Side-chain preferences of a nanobody against a Flavobacterium DUF3887 protein

The binder covered a largely helical surface of a DUF3887 domain-containing protein from an unclassified Flavobacterium, together with a short connecting loop and the end of the chain. All structures and changes in binding described here came from prediction, not experiment.

Target sequence: MKTGFLLLFLLTSGLKGFSQSTVHKNAVDVFLLRYNENNFNGIYESFSTKMREAHTKEYYLSFFSRVKQEYGRLTLLELLQYKETASHKTRGEYNGNFESGNLTVRISTDSENRIIGLYFLKGDIFL

Starting nanobody: EVQLVESGGGLVQAGGSLRLSCVASGITVSGRLIAWYRQPPGNERDWVATINGGWTFYADSVKGRFTVSRDNAKNTLYLQMNSLEPEDTATYYCWDFLEKIWGQGTLVTVSS

Predicted structure:
């Protein structure tokens, strides 16, 4: 790749948007696996303390169960946008292809591979 | 300044019904994650129900008896409580997820 293509290489190297960290990708892959296996408790256990304090465990389990019931399995997460802050917090935005529709999935992680933000959007509407 | 003000609490006999209101100011309730909690006397605050976008969620202890709804024109959330039982006796609070604020609460007493 030529020098001009180094910037274009980062945009065209098979990564969608900016490069995602290995830590962030691993957290997303684990989330996908647990979601598809109905291991919602496992997803909850991957939350940071701050994420757990944002609402109750009962609410989170009910929410994931509802998403799974209405949309089914998650077949593909296609990265649309990725960014990382100075404090090593990351945010990935994905096109989520489910068996029964599409949702935008927004996943944020910290440096310890914990989920610090998780959102599902239908169009522009948060679920 | 975001504020939540609960009202509608009172004394009701077991089997009765009551509707609580949570009037919001400083935010619009439309599309916002807002929850109802309750604190029984001498106990910790327990989750009751959440409205988040177009979805509603309920604790198992209240499913089928309680319904959360919103009226965007009045910037108000409601908690309709039916088939009340003495264990529903508590101070009821609304909670805004984004601002992390509580209302002052409204007391519900269910007599046997």
């Amino acid at each position: 790749m030529k020098t001009g293509f180094l910037l274009l290489f980062l945009l065209t190297s098979g990564l969608k948007g900016f490069s995602q960290s290995t830590v962030h990708k691993n957290a997303v892959d684990v989330f996908l696996l647990r979601y598809n296996e109905n291991n919602f408790n496992g997803i909850y256990e991957s939350f940071s303390t701050k994420m757990r304090e944002a609402h109750t465990k009962e609410y989170y389990l009910s929410f994931f169960s509802r998403v799974k019931q209405e949309y089914g399995r998650l077949t593909l997460l296609e990265l649309l946008q990725y960014k990382e802050t100075a404090s090593h917090k990351t945010r990935g935005e994905y096109n989520g292809n489910f068996e029964s529709g599409n949702l935008t999935v927004r996943i944020s992680t910290d440096s310890e591979n914990r989920i610090i933000g998780l959102y599902f959007l239908k169009g522009d509407i948060f679920l | 300044e975001v504020q939540l003000v609960e009202s509608g609490g009172g004394l009701v006999q077991a089997g009765g019904s009551l509707r609580l209101s949570c009037v919001a100011s400083g935010i619009t309730v439309s599309g916002r994650l807002i929850a109802w909690y309750r604190q029984p006397p001498g106990n910790e605050r327990d989750w009751v129900a959440t409205i988040n976008g177009g979805w509603t969620f309920y604790a198992d202890s209240v499913k089928g008896r309680f319904t959360v709804s919103r009226d965007n024109a009045k910037n108000t959330l409601y908690l309709q409580m039916n088939s009340l039982e003495p264990e529903d006796t508590a101070t009821y609070y609304c909670w805004d997820f984004l601002e992390k604020i509580w209302g002052q609460g409204t007391l519900v007493t269910v007599s046997s």

Numbering runs sequentially along each chain, with no antibody scheme. The covered surface comprised target A54 to Y71, including loop residues H55 and T56, and the terminal L127. Each variant was compared with the parent, the best design up to that point.

(1) The replacement W55R altered a CDR2 tryptophan that lay against target F63, R66, V67, E70, Y71 and L127. Predicted affinity decreased sharply, and no reliable complex was obtained. Arginine probably could not replace a broad ring on this largely hydrophobic patch, and its charge may have been unwelcome near target R66.

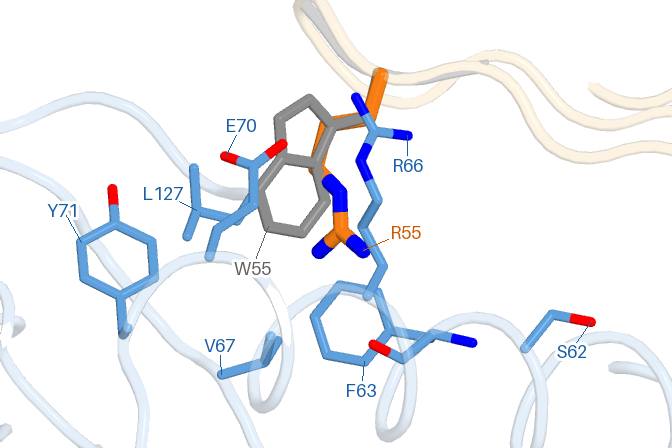
W55R on the parent's pose near target F63, R66 and Y71, with the old side chain gray, the new one orange and target residues blue. Only one of the repeated predictions is pictured each time, with dashes for its possible hydrogen bonds; the text goes by what most predictions agree on, which may be fewer bonds.

(2) W55F, F57M and A59K were combined in CDR2. Besides the tryptophan, they changed F57, which rested on target Y59, S62, F63 and R66, and A59, which grazed target E58. The predicted loss was large, with no dependable pose. Less aromatic surface is a plausible cause, though the replacements could not be separated.

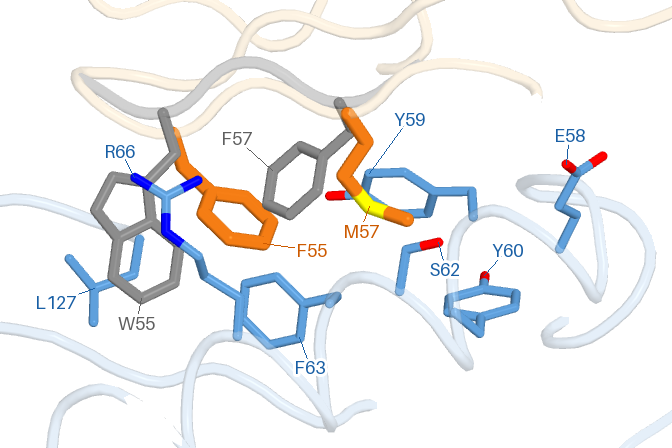
W55F and F57M on the parent's pose, with target Y59, F63 and R66.

(3) T50H replaced a CDR2 threonine that hydrogen-bonded to target H55 and touched target Y59. It was predicted to be highly damaging, and the binder could not be placed with confidence. Histidine can also form hydrogen bonds, but its ring may have been too large here.

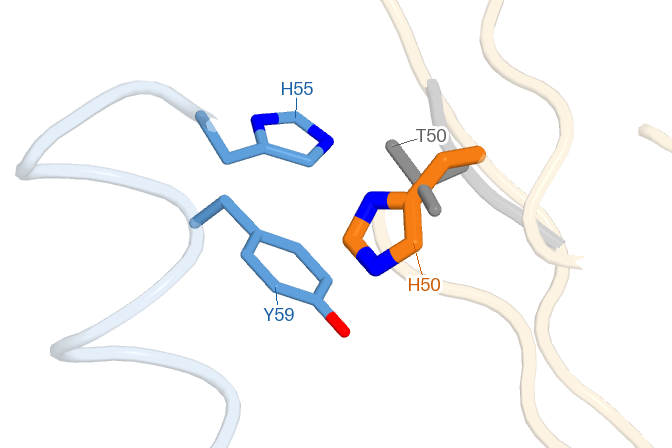
T50H on the parent's pose, with target H55 and Y59.

(4) N52D changed the CDR2 asparagine that hydrogen-bonded to target Y59 and the backbone of L127. Predicted affinity was much lower, and the pose was uncertain. Aspartate keeps the shape but loses the amide donor, and its charge might be repelled by the target's terminal carboxylate.

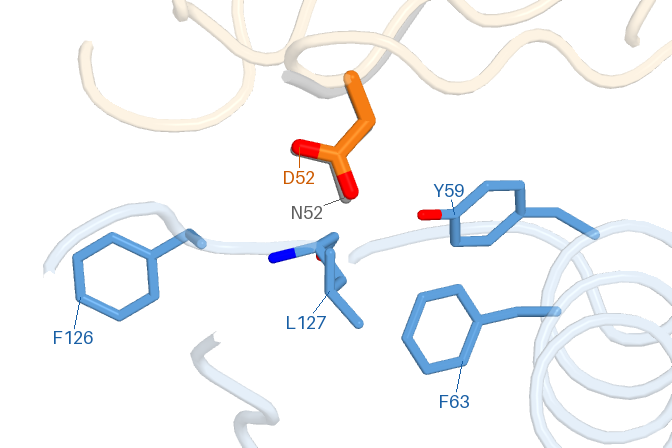
N52D on the parent's pose, with target Y59 and L127.

(5) L33I, T50F and W55Q altered a CDR1 leucine at the fringe of target H55 and Y59, the threonine beside those residues, and the tryptophan on the hydrophobic patch. Together they were predicted to weaken binding greatly. No credible pose emerged; crowding at binder position 50 or loss of the ring at 55 could each have sufficed.

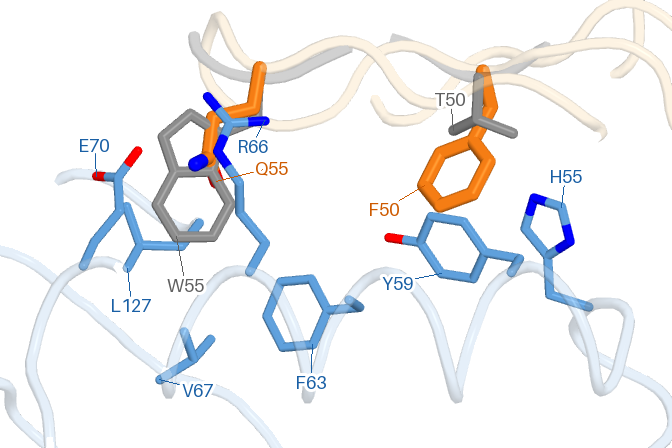
W55Q and T50F on the parent's pose, with target H55, Y59, F63 and R66.

(6) L33N, F57H and F97Y changed the same peripheral leucine, the phenylalanine spanning target Y59 to R66, and a CDR3 phenylalanine touching target A54. Predicted affinity fell steeply, leaving no trustworthy complex. A smaller, more polar ring at binder position 57 may have contributed, but was not tested alone.

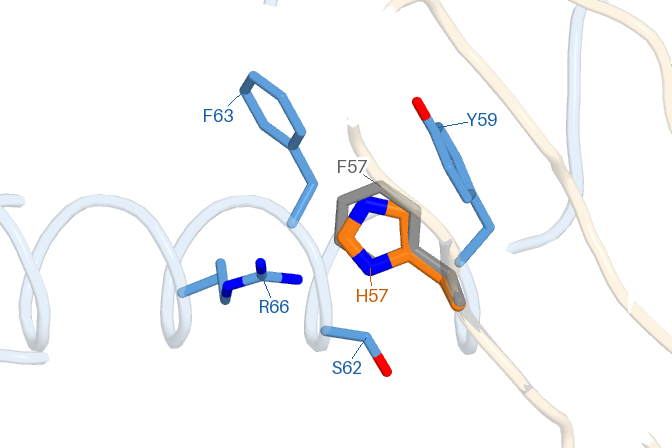
F57H on the parent's pose, with target Y59, S62, F63 and R66.

(7) T50L put an aliphatic side chain in place of the threonine contacting target H55 and Y59. A large predicted loss followed, without a secure pose. Leucine shares extra bulk with histidine and phenylalanine, suggesting limited room, although it also removed the hydroxyl.

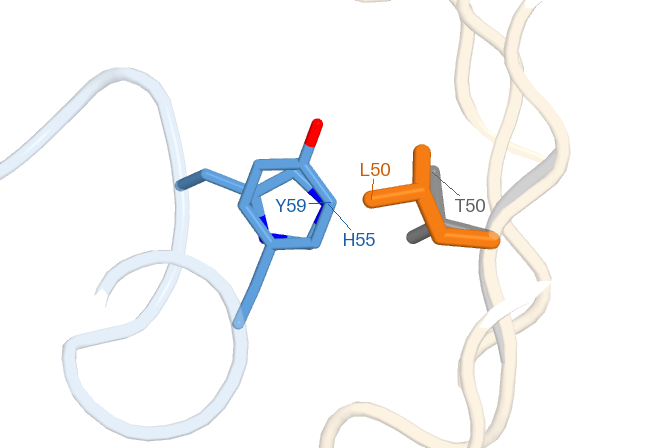
T50L on the parent's pose, with target H55 and Y59.

(8) F57K exchanged the ring lying on target Y59, S62, F63 and R66 for lysine. This was predicted to weaken binding severely, and no convincing arrangement was found. A flexible cation would be expected to fit poorly among aromatic rings and beside an arginine.

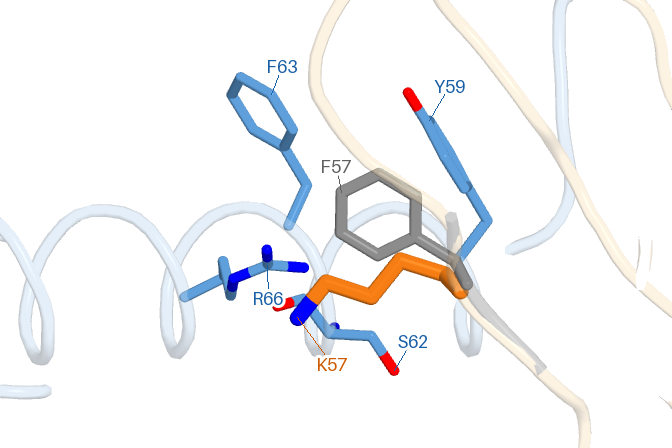
F57K on the parent's pose, with target Y59, F63 and R66.

(9) F57L offered the same target residues an uncharged, hydrophobic side chain instead of the ring. Predicted affinity was far lower, and the pose was again unresolved. Hydrophobicity alone thus seemed insufficient; the flat face of phenylalanine probably mattered.

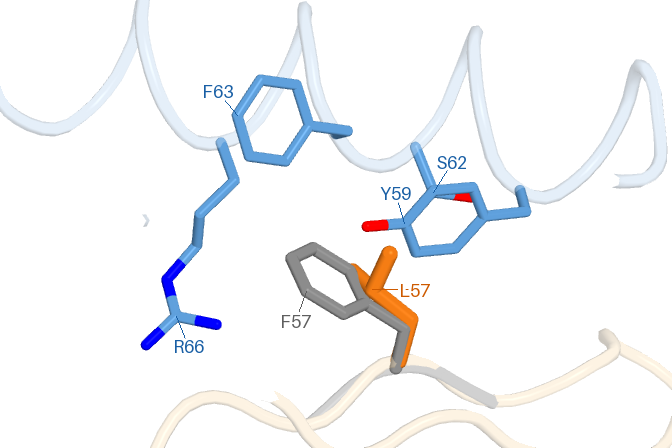
F57L on the parent's pose, with target Y59, F63 and R66.

(10) L33N, G54D and F97L replaced the leucine near target H55 and Y59, a CDR2 glycine with no persistent contact, and the phenylalanine on target A54. Predicted affinity increased, and this variant became the parent. Binder N33 hydrogen-bonded to target Y59, L97 lay against H55, and D54 made no lasting contact. Meanwhile, binder W47 lost its contact with H55, T50 its hydrogen bond to H55, and N52 its bond to Y59. The new contacts may have outweighed these losses, but no single replacement could be credited. The presence of L33N here suggested that the trouble in variant 6 lay with its companions.

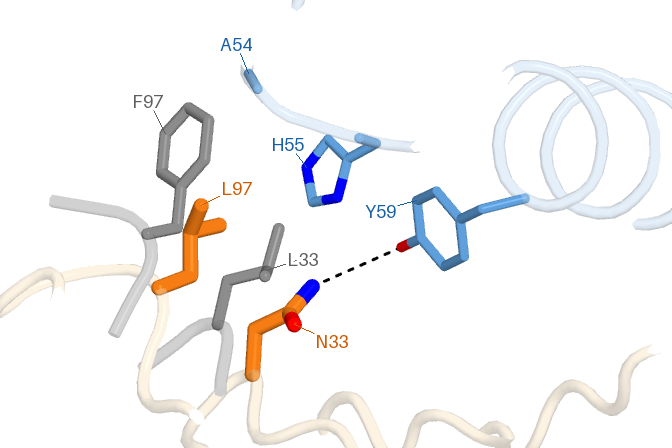
L33N and F97L, with target A54, H55 and Y59.

(11) A59D introduced a carboxylate where the binder's alanine lightly touched target E58. It was predicted to be very damaging and gave no reliable pose. Repulsion is a likely contributor, since target E58 already had the binder's D60 nearby.

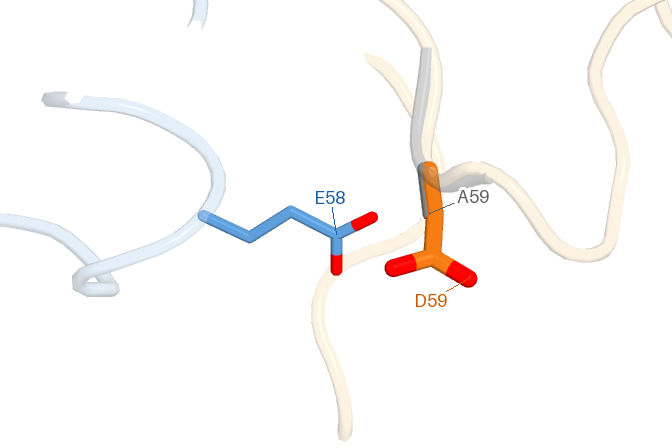
A59D on the parent's pose, with target E58.

(12) T50S, F57Q and Y58F changed the threonine on target Y59, the phenylalanine on Y59 to R66, and a CDR2 tyrosine skimming target E58 and S62. Predicted affinity decreased greatly, and the binder's position was undefined. Removal of the phenylalanine could account for this, so the other, milder replacements could not be judged.

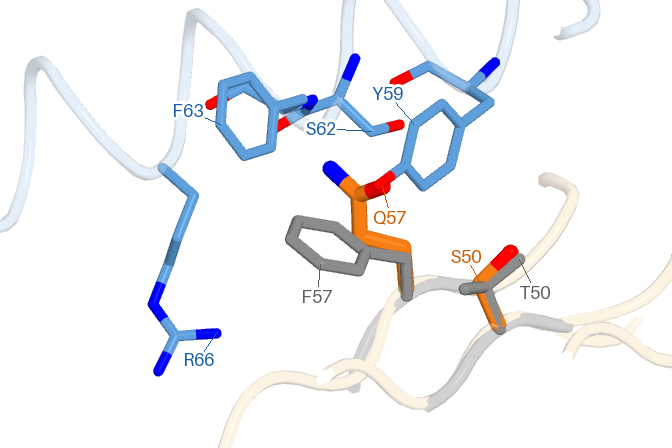
F57Q and T50S on the parent's pose, with target Y59, S62, F63 and R66.

(13) L97P replaced the CDR3 leucine resting on target H55. It was predicted to be advantageous and was carried into the new parent. Proline contacted both A54 and H55, binder W95 gained a hydrogen bond to the backbone of target A54, and binder N52 recovered its bond to Y59. The compact, rigid ring may have set CDR3 in a shape that fitted the end of this target helix.

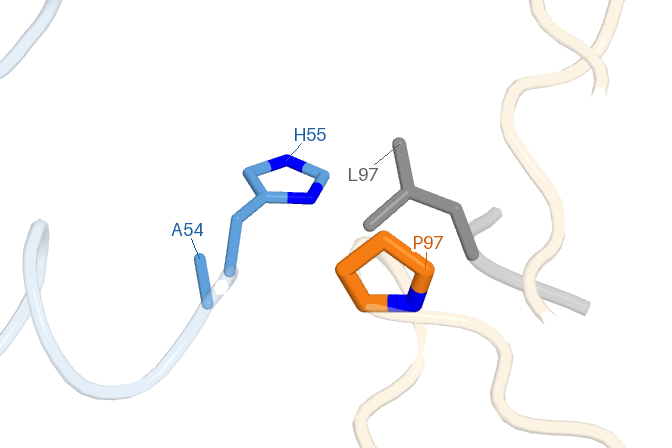
L97P, with target A54 and H55.

(14) P97I substituted isoleucine for the proline on target A54 and H55. The result was a large predicted loss. Isoleucine touched both residues, but the bond from binder W95 to A54 disappeared. Proline's value therefore probably lay in loop geometry more than in contact alone.

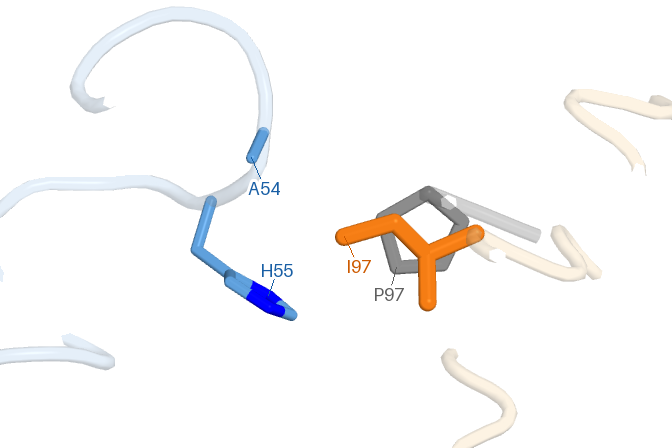
P97I, with target A54 and H55.

(15) T50V, N52F and K100E altered the threonine on target Y59, the asparagine bonded to Y59 and L127, and a CDR3 lysine marginally touching target K50. Predicted affinity was far lower, with no well-supported pose. Phenylalanine cannot supply the asparagine's hydrogen bonds, a likely but unisolated cause.

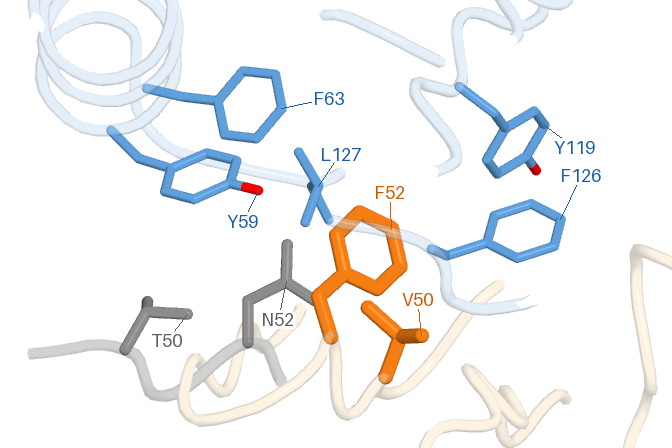
N52F and T50V, with target Y59, F63 and L127.

(16) P97E placed an acidic side chain where proline met target A54 and H55. Predicted affinity decreased. Glutamate retained contact only with H55; binder W95 also touched H55 but lost its bond to A54, and binder Y37 left target T56. This again suggested a shifted loop, though the contacts did not explain why glutamate cost less than isoleucine.

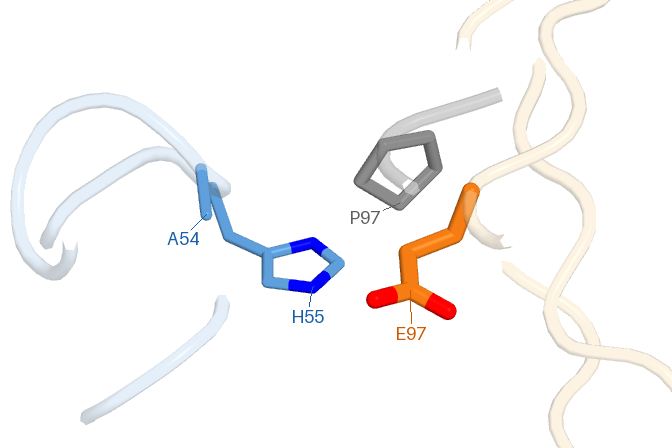
P97E, with target A54 and H55.

(17) W55E exchanged the tryptophan covering target F63, V67, Y71 and their neighbours for glutamate. It was predicted to weaken binding drastically, and no stable placement was found. With both charges now unfavourable, the patch seemed to need a large nonpolar surface more than a partner for target R66 or E70.

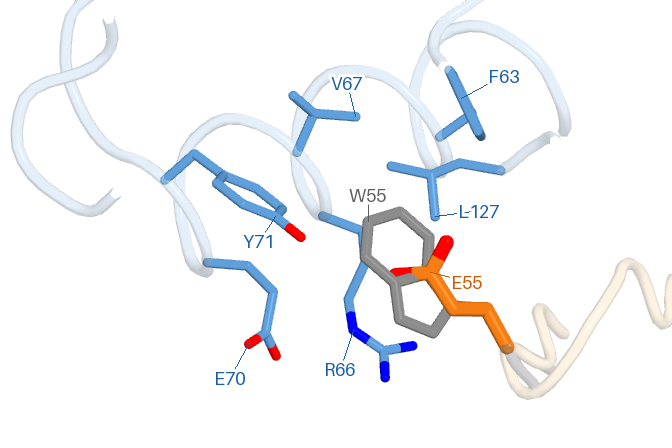
W55E on the parent's pose, with target F63, R66, E70 and Y71.

(18) T56D, A59L and P97S changed binder residues in glancing contact with target R66 and E58, respectively, and the proline on A54 and H55. Predicted affinity dropped substantially. Binder S97 hydrogen-bonded to H55, but D56 only brushed R66, L59 made no consistent contact, and binder D60 lost its backbone hydrogen bond to E58. Both that loss and the missing proline may have contributed.

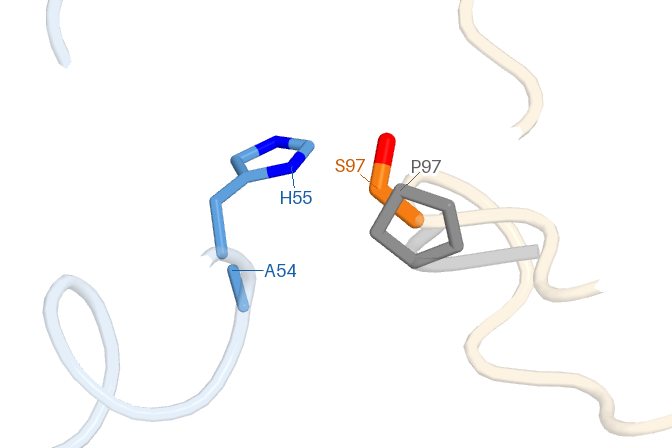
P97S, with target A54 and H55.

The best design was variant 13, carrying L33N, G54D and F97P relative to the start. Its predicted affinity was much higher than the starting nanobody's, although its modelled interface was only moderately certain.

Final nanobody: EVQLVESGGGLVQAGGSLRLSCVASGITVSGRNIAWYRQPPGNERDWVATINGDWTFYADSVKGRFTVSRDNAKNTLYLQMNSLEPEDTATYYCWDPLEKIWGQGTLVTVSS

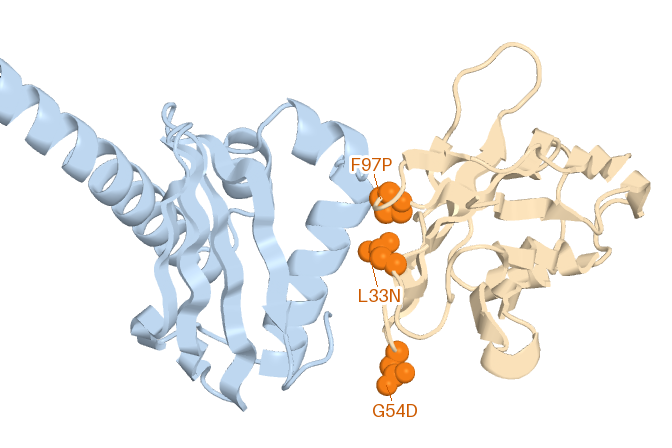
The final complex, with the target pale blue, the binder pale orange and side chains differing from the start as orange spheres.

Overall, the predictions favoured large aromatic side chains along the target helix from Y59 to Y71: tryptophan at binder position 55 and phenylalanine at 57. Target Y59 and L127 were best served by a neutral hydrogen-bonding asparagine at binder position 52, with a small threonine at 50 alongside. N33 added a bond to Y59, although its separate benefit was not established. Against target A54 and H55, proline was preferred at binder position 97, accompanied by a hydrogen bond from W95. Framework residues Y37, W47 and D60 completed the interface around target T56 to Y59. The predictions argued against charged or smaller side chains at binder positions 55 and 57, bulk at 50, an acid at 52 or 59, and giving up the proline at 97.